Shaping a minibinder for an ATP synthase delta/epsilon domain

This site asks a binder to cover nonpolar side chains on exposed beta strands while also meeting the charged and hydroxyl groups of the loops around them. The target is an ATP synthase F1 complex delta/epsilon subunit N-terminal domain-containing protein from a Bacillota bacterium, and the binder is a 92-residue, three-helix minibinder. All structures and outcomes here are computed predictions, untested by experiment.

Target: MNNLFDVDIICDEKPTISFEATLINVKTSSGVRGIMANCDPVVAILIPSVIEIVKDNNRNKIRIGEGFLSFNKKATILVKDYEAI

Starting binder: NNYSSLAQQIADGSTRFEAAAKKMVKLIKENGDPFGADNLEGEIKAAEKMLKLLEKELKKLKKEKDPDEEEIAAQKAMIKLSKAFIKFLKKQ

Each variant is made from the best design so far and compared with it. Mutated residues are always the binder's, and the target's are labelled as such.

The first variant has lysine in place of Ser4 and Lys91 replaced by alanine, both at sites without steady target contact. In helix 3, alanine replaces Leu81, which rests on target Phe68, and valine replaces Ser82, which grazes it. Following these mutations, the complex is predicted to be far less stable, and the starting design stays. No reliable binding pose emerges. Lost packing at position 81 could contribute, but the mutations cannot be separated.

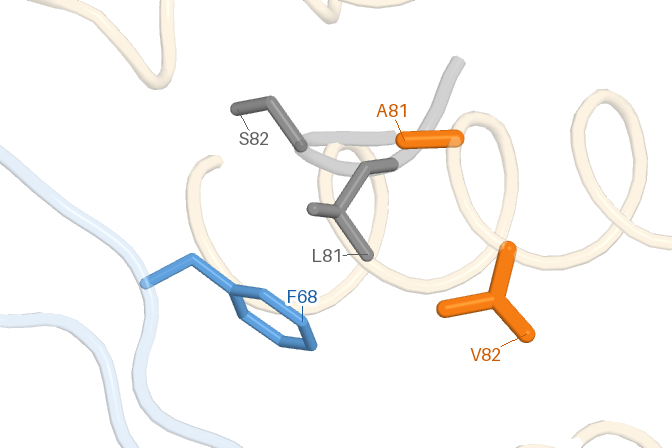
Alanine for Leu81 and valine for Ser82 near target Phe68, with old side chains gray, new ones orange and target residues blue. Throughout, dashed lines are the polar contacts of just the one model drawn; a bond that most other predictions lack is treated as absent in the text.

Next come lysine in place of Asp33, a loop residue that hydrogen-bonds backbone to backbone with target Val43, and alanine in place of Ser82, beside target Phe68. The model says the pair strengthens the interface, and both are carried forward. Lys33 only brushes target Pro41, Val42 and Val43, while Ala82 still grazes the ring. The contacts do not explain the gain.

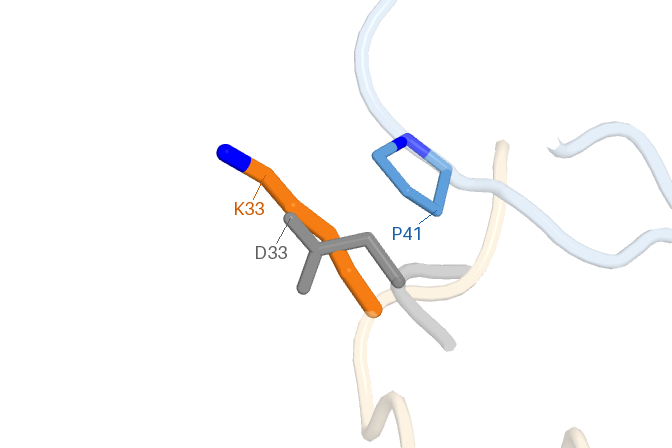
Lysine in place of Asp33, near target Pro41.

Glutamate now replaces loop residue Phe35, which lies against target Thr28, Arg33, Ile35, Val42 and Ala44, and also Gln75, which hydrogen-bonds to target Lys80. Leucine replaces Met50 and Phe85, both touching target Ile45 and Phe68. The combination is predicted to be unfavorable for binding and is dropped. Glu35 and Glu75 form salt bridges with target Arg33 and Lys80 respectively, but positions 35, 50 and 85 all lose nonpolar contacts. Exposed ion pairs probably cannot repay that loss.

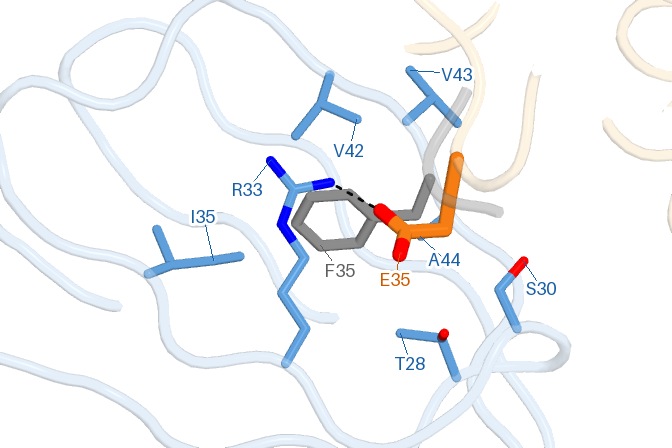
Glutamate in place of Phe35, with target Thr28, Arg33, Val42 and Ala44.

Another variant puts tryptophan in place of both Met24, which spans target Phe68, Leu69, Ser70, Thr76 and Leu78, and Phe85, which covers target Val43 to Ile45 and Phe68. Proline replaces Ala74, near target Asp12, and isoleucine replaces Gln75, the partner of target Lys80. This mutant should, by prediction, bind far less avidly, and is discarded. It finds no dependable pose. Bulky rings in packed sites and a proline within helix 3 are both plausible causes.

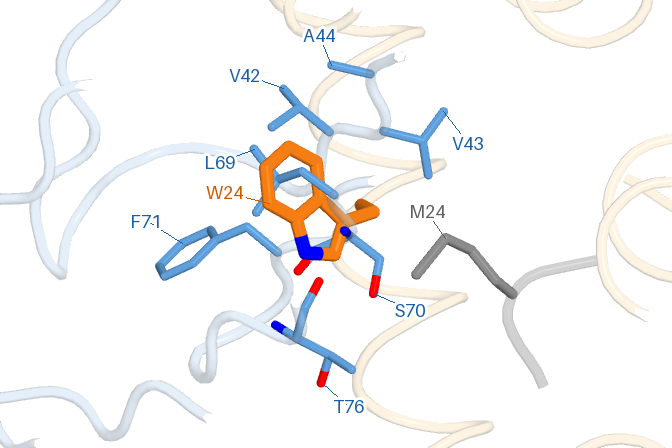
Tryptophan in place of Met24, laid onto the earlier design's pose near target Leu69, Ser70 and Thr76.

Now lysine replaces Ser4 and glycine replaces Ala7, neither in steady contact. Arginine replaces Ser14, which hydrogen-bonds to target Asp12, and lysine replaces Glu71, which sits near the like charges of target Asp12 and Glu13. Assuming the binder acquires all four, the complex is expected to be far more stable, and they are kept. Arg14 and Lys71 both form salt bridges with target Glu13, and Arg14 bonds to the backbone of target Asp12. Turning repulsion into attraction at this acidic loop is the likely reason, though no mutation is tested alone.

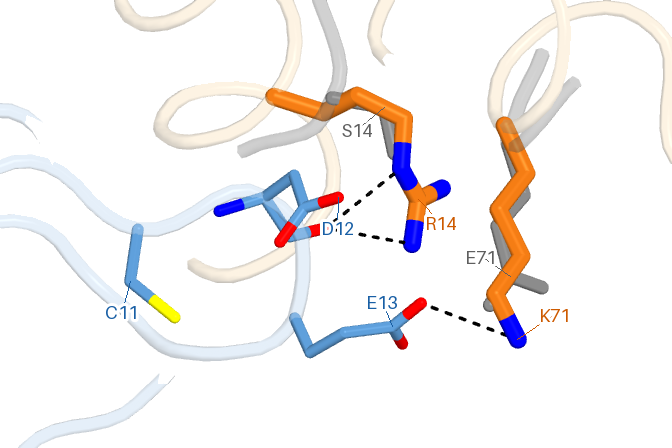
Arginine for Ser14 and lysine for Glu71, beside target Asp12 and Glu13.

Consider aspartate in place of Glu43, which hydrogen-bonds to target Ser29 and Ser30, with phenylalanine for Met50 and leucine for Met78 and Phe85, all three packed against target Phe68. The set tends to leave predicted binding alone and is not adopted. Asp43 bonds to target Ser29 but not Ser30, Phe50 reaches target Lys80, and both leucines still touch target Phe68. This patch seems to tolerate some nonpolar exchanges, although gains and losses may cancel.

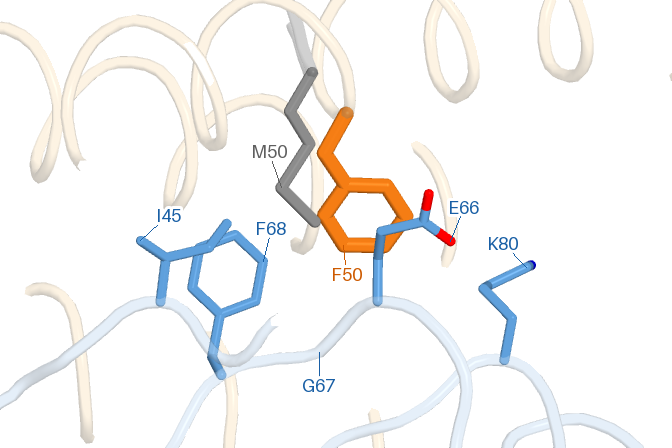
Phenylalanine in place of Met50, with target Ile45, Glu66, Phe68 and Lys80.

A single mutation puts alanine in place of Gly13, in helix 1, which only skims target Ile10, Cys11, Lys14 and Thr16. Following this change, the modelled complex is more stable, and Ala13 joins the best design so far. Its methyl group packs on target Pro15, and binder Arg16 regains a hydrogen bond to target Thr16. Alanine probably helps both by filling a small gap and by favoring a helix more than glycine does.

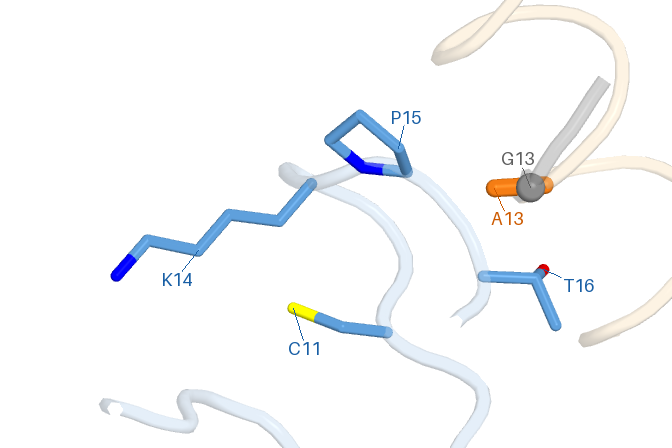
Alanine in place of Gly13, beside target Lys14, Pro15 and Thr16.

Phenylalanine is then tried in place of Leu81, which leans on target Phe68. The model says this greatly weakens the interface, so leucine stays. Phe81 still touches the same ring, while binder Arg16 and Glu43 lose hydrogen bonds elsewhere. The larger, rigid side chain may fit poorly and disturb how the helices sit.

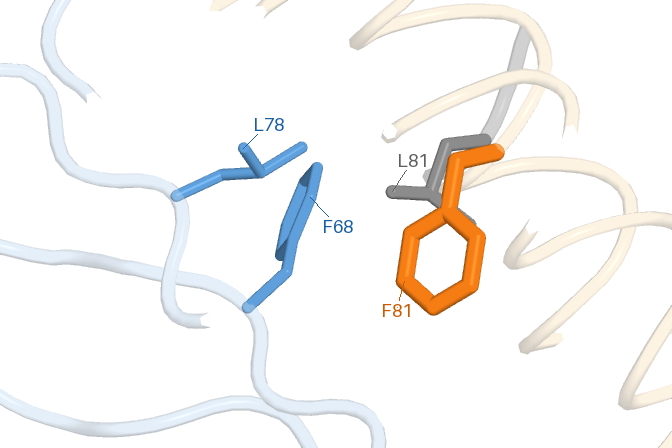
Phenylalanine in place of Leu81, near target Phe68 and Leu78.

The next variant has glutamate in place of Leu27, which contacts target Val43, and tryptophan in place of Phe35, which contacts target Arg33, Val42 and Ala44. In helix 2, valine replaces Ala46 and glycine replaces Ala47, both next to target Ile45. Together they are predicted to be highly unfavorable for binding and are set aside. No convincing pose is found. Burying a charge, enlarging a ring or loosening the helix could each be responsible.

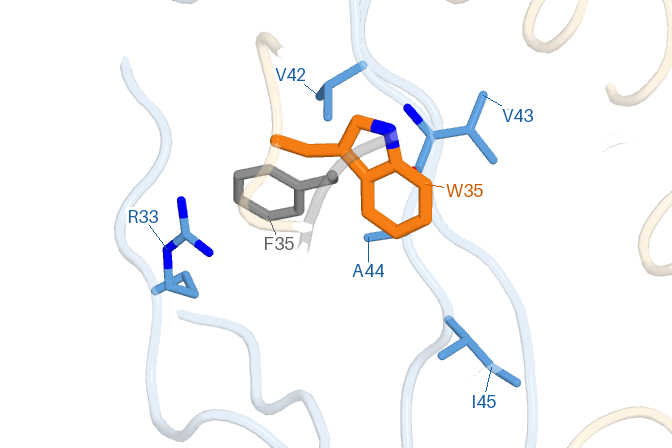
Tryptophan in place of Phe35, laid onto the earlier design's pose near target Arg33, Val42 and Ala44.

Tyrosine goes in place of Leu6, which sits against target Pro15 near the start of helix 1. The mutant is expected to bind about as well as the best design so far, which is retained. Tyr6 touches the same proline, so at this edge of the interface the extra ring area probably has little to cover.

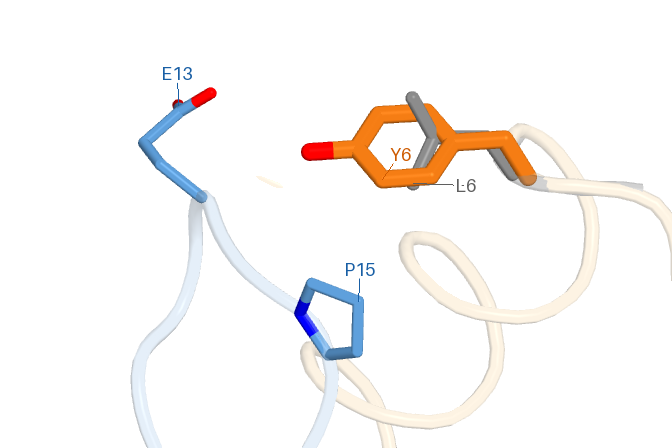
Tyrosine in place of Leu6, near target Glu13 and Pro15.

Histidine is tried in place of Leu27, the helix 1 residue lying on target Val43. Assuming the binder acquires it, the complex is predicted to be far less stable, and leucine remains. The model cannot place this variant with confidence. Histidine's polar nitrogens probably suit this nonpolar contact poorly, which would also fit the earlier variant carrying glutamate here.

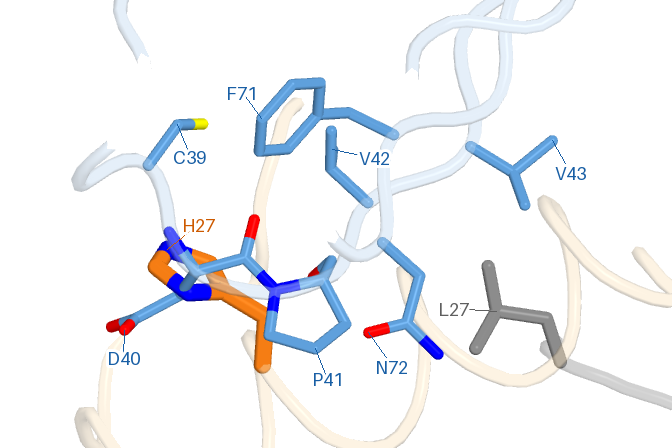
Histidine in place of Leu27, laid onto the earlier design's pose near target Pro41, Val42 and Val43.

Consider glutamine in place of Ser5, which has no steady contact, with isoleucine in place of Leu81, against target Phe68. The pair tends to worsen predicted binding and is dropped. Gln5 stays clear of the target, and Ile81 keeps the ring contact. Position 81 is the likelier cause: every variant that alters it fares worse, suggesting that leucine's particular shape matters.

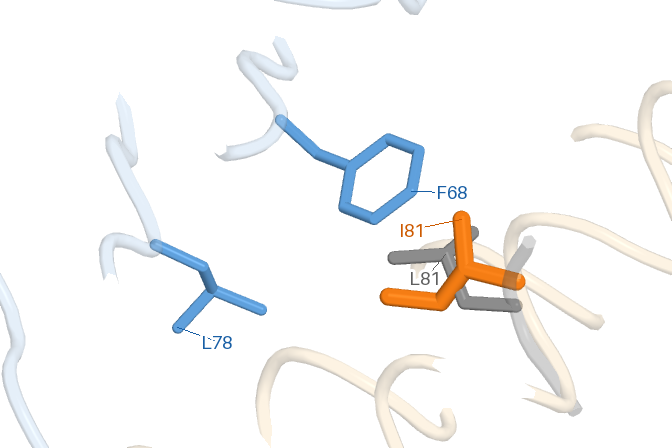
Isoleucine in place of Leu81, near target Phe68 and Leu78.

Phenylalanine now replaces Leu27, on target Val43, and aspartate replaces Gln75, which hydrogen-bonds to target Lys80. Following both mutations, the computed complex is about equally stable, and neither is kept. Phe27 extends to target Pro41 and Val42, though binder Met24 loses some packing. Asp75 pairs with target Lys80 but lies near the like charge of target Asp12. Since this larger ring is tolerated, polarity rather than size probably explains the result for His27.

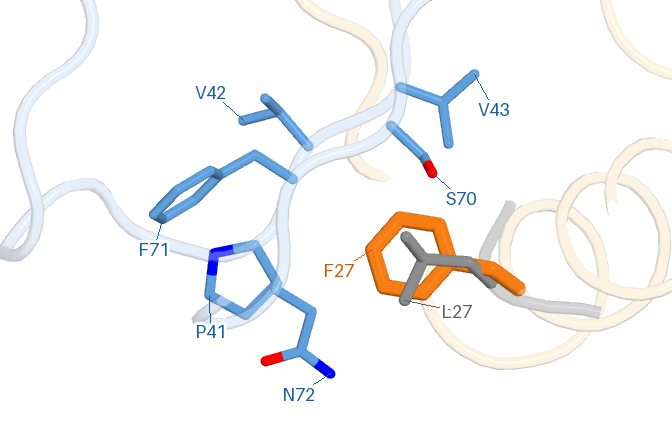
Phenylalanine in place of Leu27, with target Pro41, Val42 and Val43.

Leucine is placed at Ala74, a helix 3 position with no steady target contact. The model says this leaves the interface about as strong as before, so alanine stays. Leu74 merely grazes target Asp12, whose charged side chain presumably offers it little nonpolar surface.

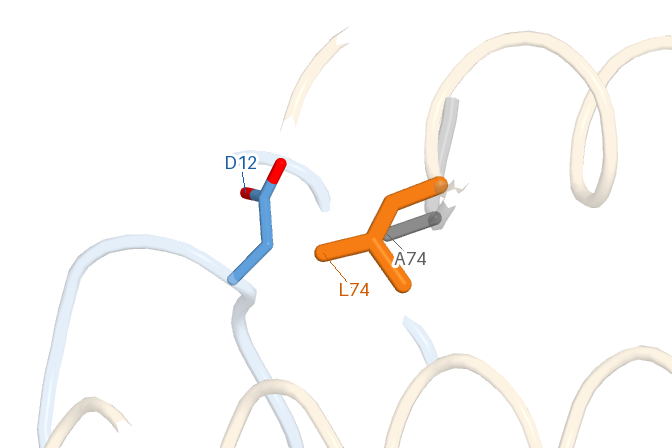
Leucine in place of Ala74, near target Asp12.

Arginine next replaces Phe17, which packs on target Ile10, Cys11, Asp12 and Leu78. Phenylalanine replaces both Ala21 and Ala47, which lightly touch target Leu78 and Ile45 respectively, and glutamine replaces Glu57, the salt-bridge partner of target Lys80. The set is predicted to be strongly unfavorable for binding and is discarded. Arg17 pairs with target Asp12 but leaves target Ile10 and Cys11. Phe47 adds packing and Gln57 makes hydrogen bonds, whereas Phe21 makes no steady contact. Lost aromatic packing and crowding at position 21 may both contribute.

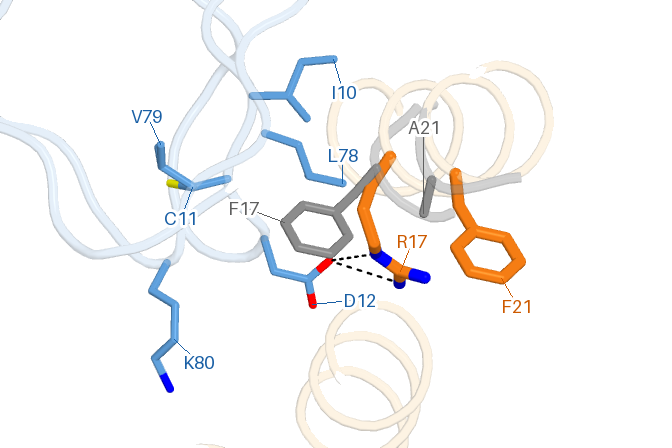
Arginine for Phe17 and phenylalanine for Ala21, near target Ile10, Asp12 and Leu78.

Another variant has glutamate in place of both Arg16, which contacts target Ile10 and Thr16, and Ala82, which contacts target Phe68. Isoleucine replaces Asn31, near target Pro41, and histidine replaces Lys71, paired with target Glu13. In the model, this mutant should bind far less avidly, and it is not kept. The binder shifts: Glu16 and His71 lose touch with the target, Ile31 meets target Asp12 and Leu78, and Glu82 bonds to target Ser70. Losing positive charge near the acidic loop may help dislodge it.

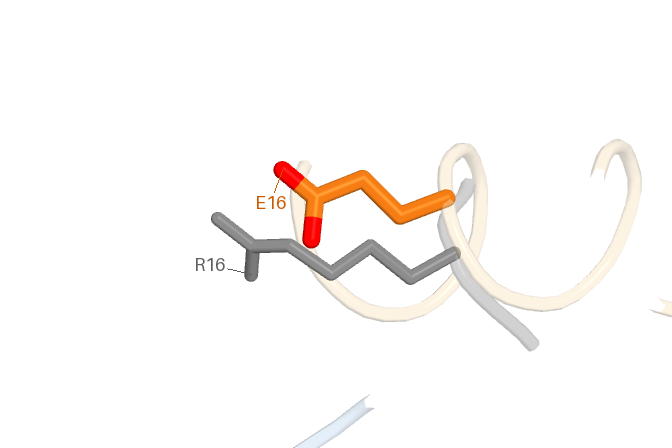
Glutamate in place of Arg16, with the old binder laid onto the new pose and no target residue close enough to draw.

Threonine then replaces binder Ile10, which touches target Glu13 and Lys14, and leucine replaces Met50, which lies across target Ile45 and Glu66 to Phe68. Alanine replaces Leu54 and aspartate replaces Glu57, both at target Lys80. Assuming the binder acquires these, the complex is expected to be about as stable as before, and the best design so far stands. Thr10 and Ala54 make less contact, but Leu50 reaches target Lys80 and Asp57 keeps the salt bridge, perhaps balancing the losses.

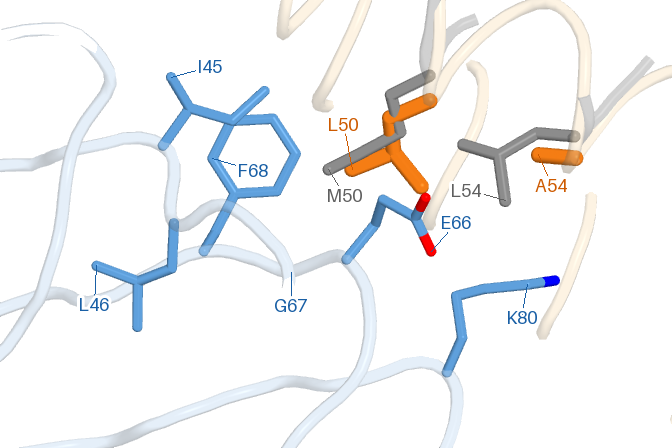
Leucine for Met50 and alanine for Leu54, with target Ile45, Phe68 and Lys80.

Consider histidine in place of Phe17, whose ring contacts target Ile10, Cys11, Asp12 and Leu78. It tends to worsen predicted binding, so phenylalanine stays. His17 keeps those neighbors and adds a hydrogen bond to the backbone of target Val79. That bond probably fails to repay the cost of burying a polar ring, in keeping with the Arg17 variant.

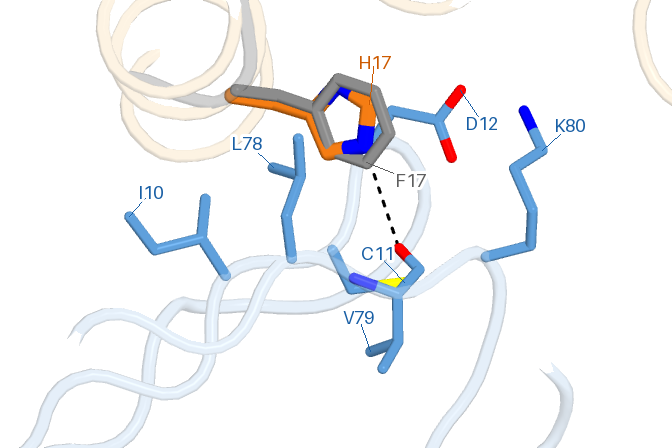
Histidine in place of Phe17, with target Ile10, Leu78 and Val79.

Glutamate goes in place of Ala21, which has only slight contact with target Leu78. Following this mutation, the complex is predicted to be far less stable, and alanine is retained. Glu21 still only grazes that leucine and finds no charged partner on the target. Taken with the Phe21 variant, this suggests a cramped, nonpolar site, despite its sparse contacts.

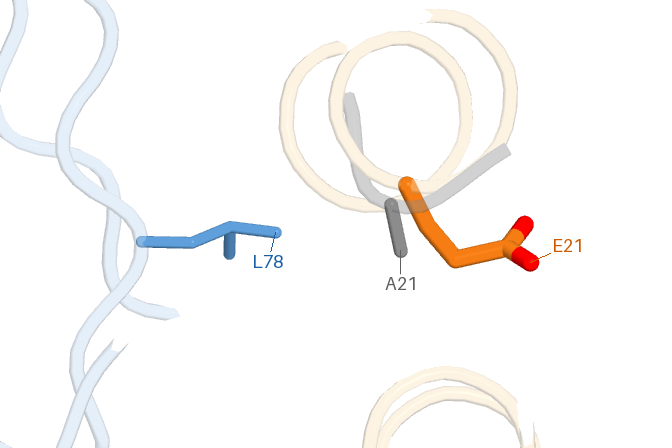
Glutamate in place of Ala21, near target Leu78.

The best design overall carries Lys4, Gly7, Ala13, Arg14, Lys33, Lys71 and Ala82. It is predicted to bind far better than the starting design, with a confidently modelled interface.

Final binder: NNYKSLGQQIADARTRFEAAAKKMVKLIKENGKPFGADNLEGEIKAAEKMLKLLEKELKKLKKEKDPDEEKIAAQKAMIKLAKAFIKFLKKQ

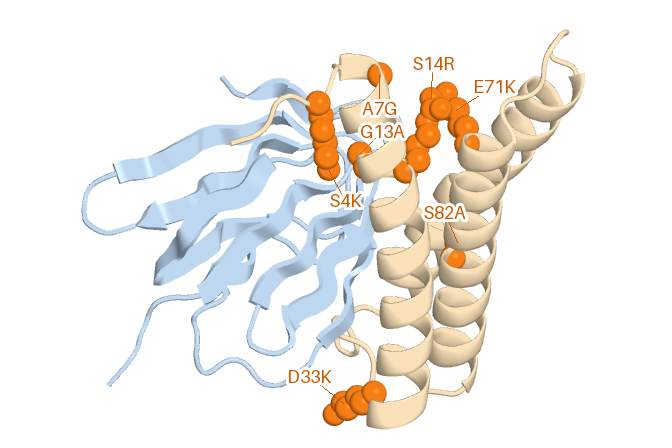
The whole final complex, with the target pale blue, the binder pale orange and side chains that differ from the start as orange spheres.

The predictions favor a nonpolar center with well-matched polar edges. Binder Phe17 and Met24 cover target Leu78 and its neighbors, Leu27 and Phe35 cover the strand around target Val43, and Met50, Met78, Leu81 and Phe85 gather around target Phe68. Position 17 does best with phenylalanine, 81 with leucine, and 13 and 21 with alanine. Position 27 appears to need a nonpolar side chain, while 50, 78 and 85 seem to allow some nonpolar exchanges.

At the edges, the predictions favor positive charges at binder positions 14 and 71, facing target Asp12 and Glu13, an acid at 43 for target Ser29 and Ser30, and polar partners at 57 and 75 for target Lys80. They argue against polar groups at 17 and 27, bulk or charge at 21, reshaping position 81, and giving up nonpolar packing for a salt bridge.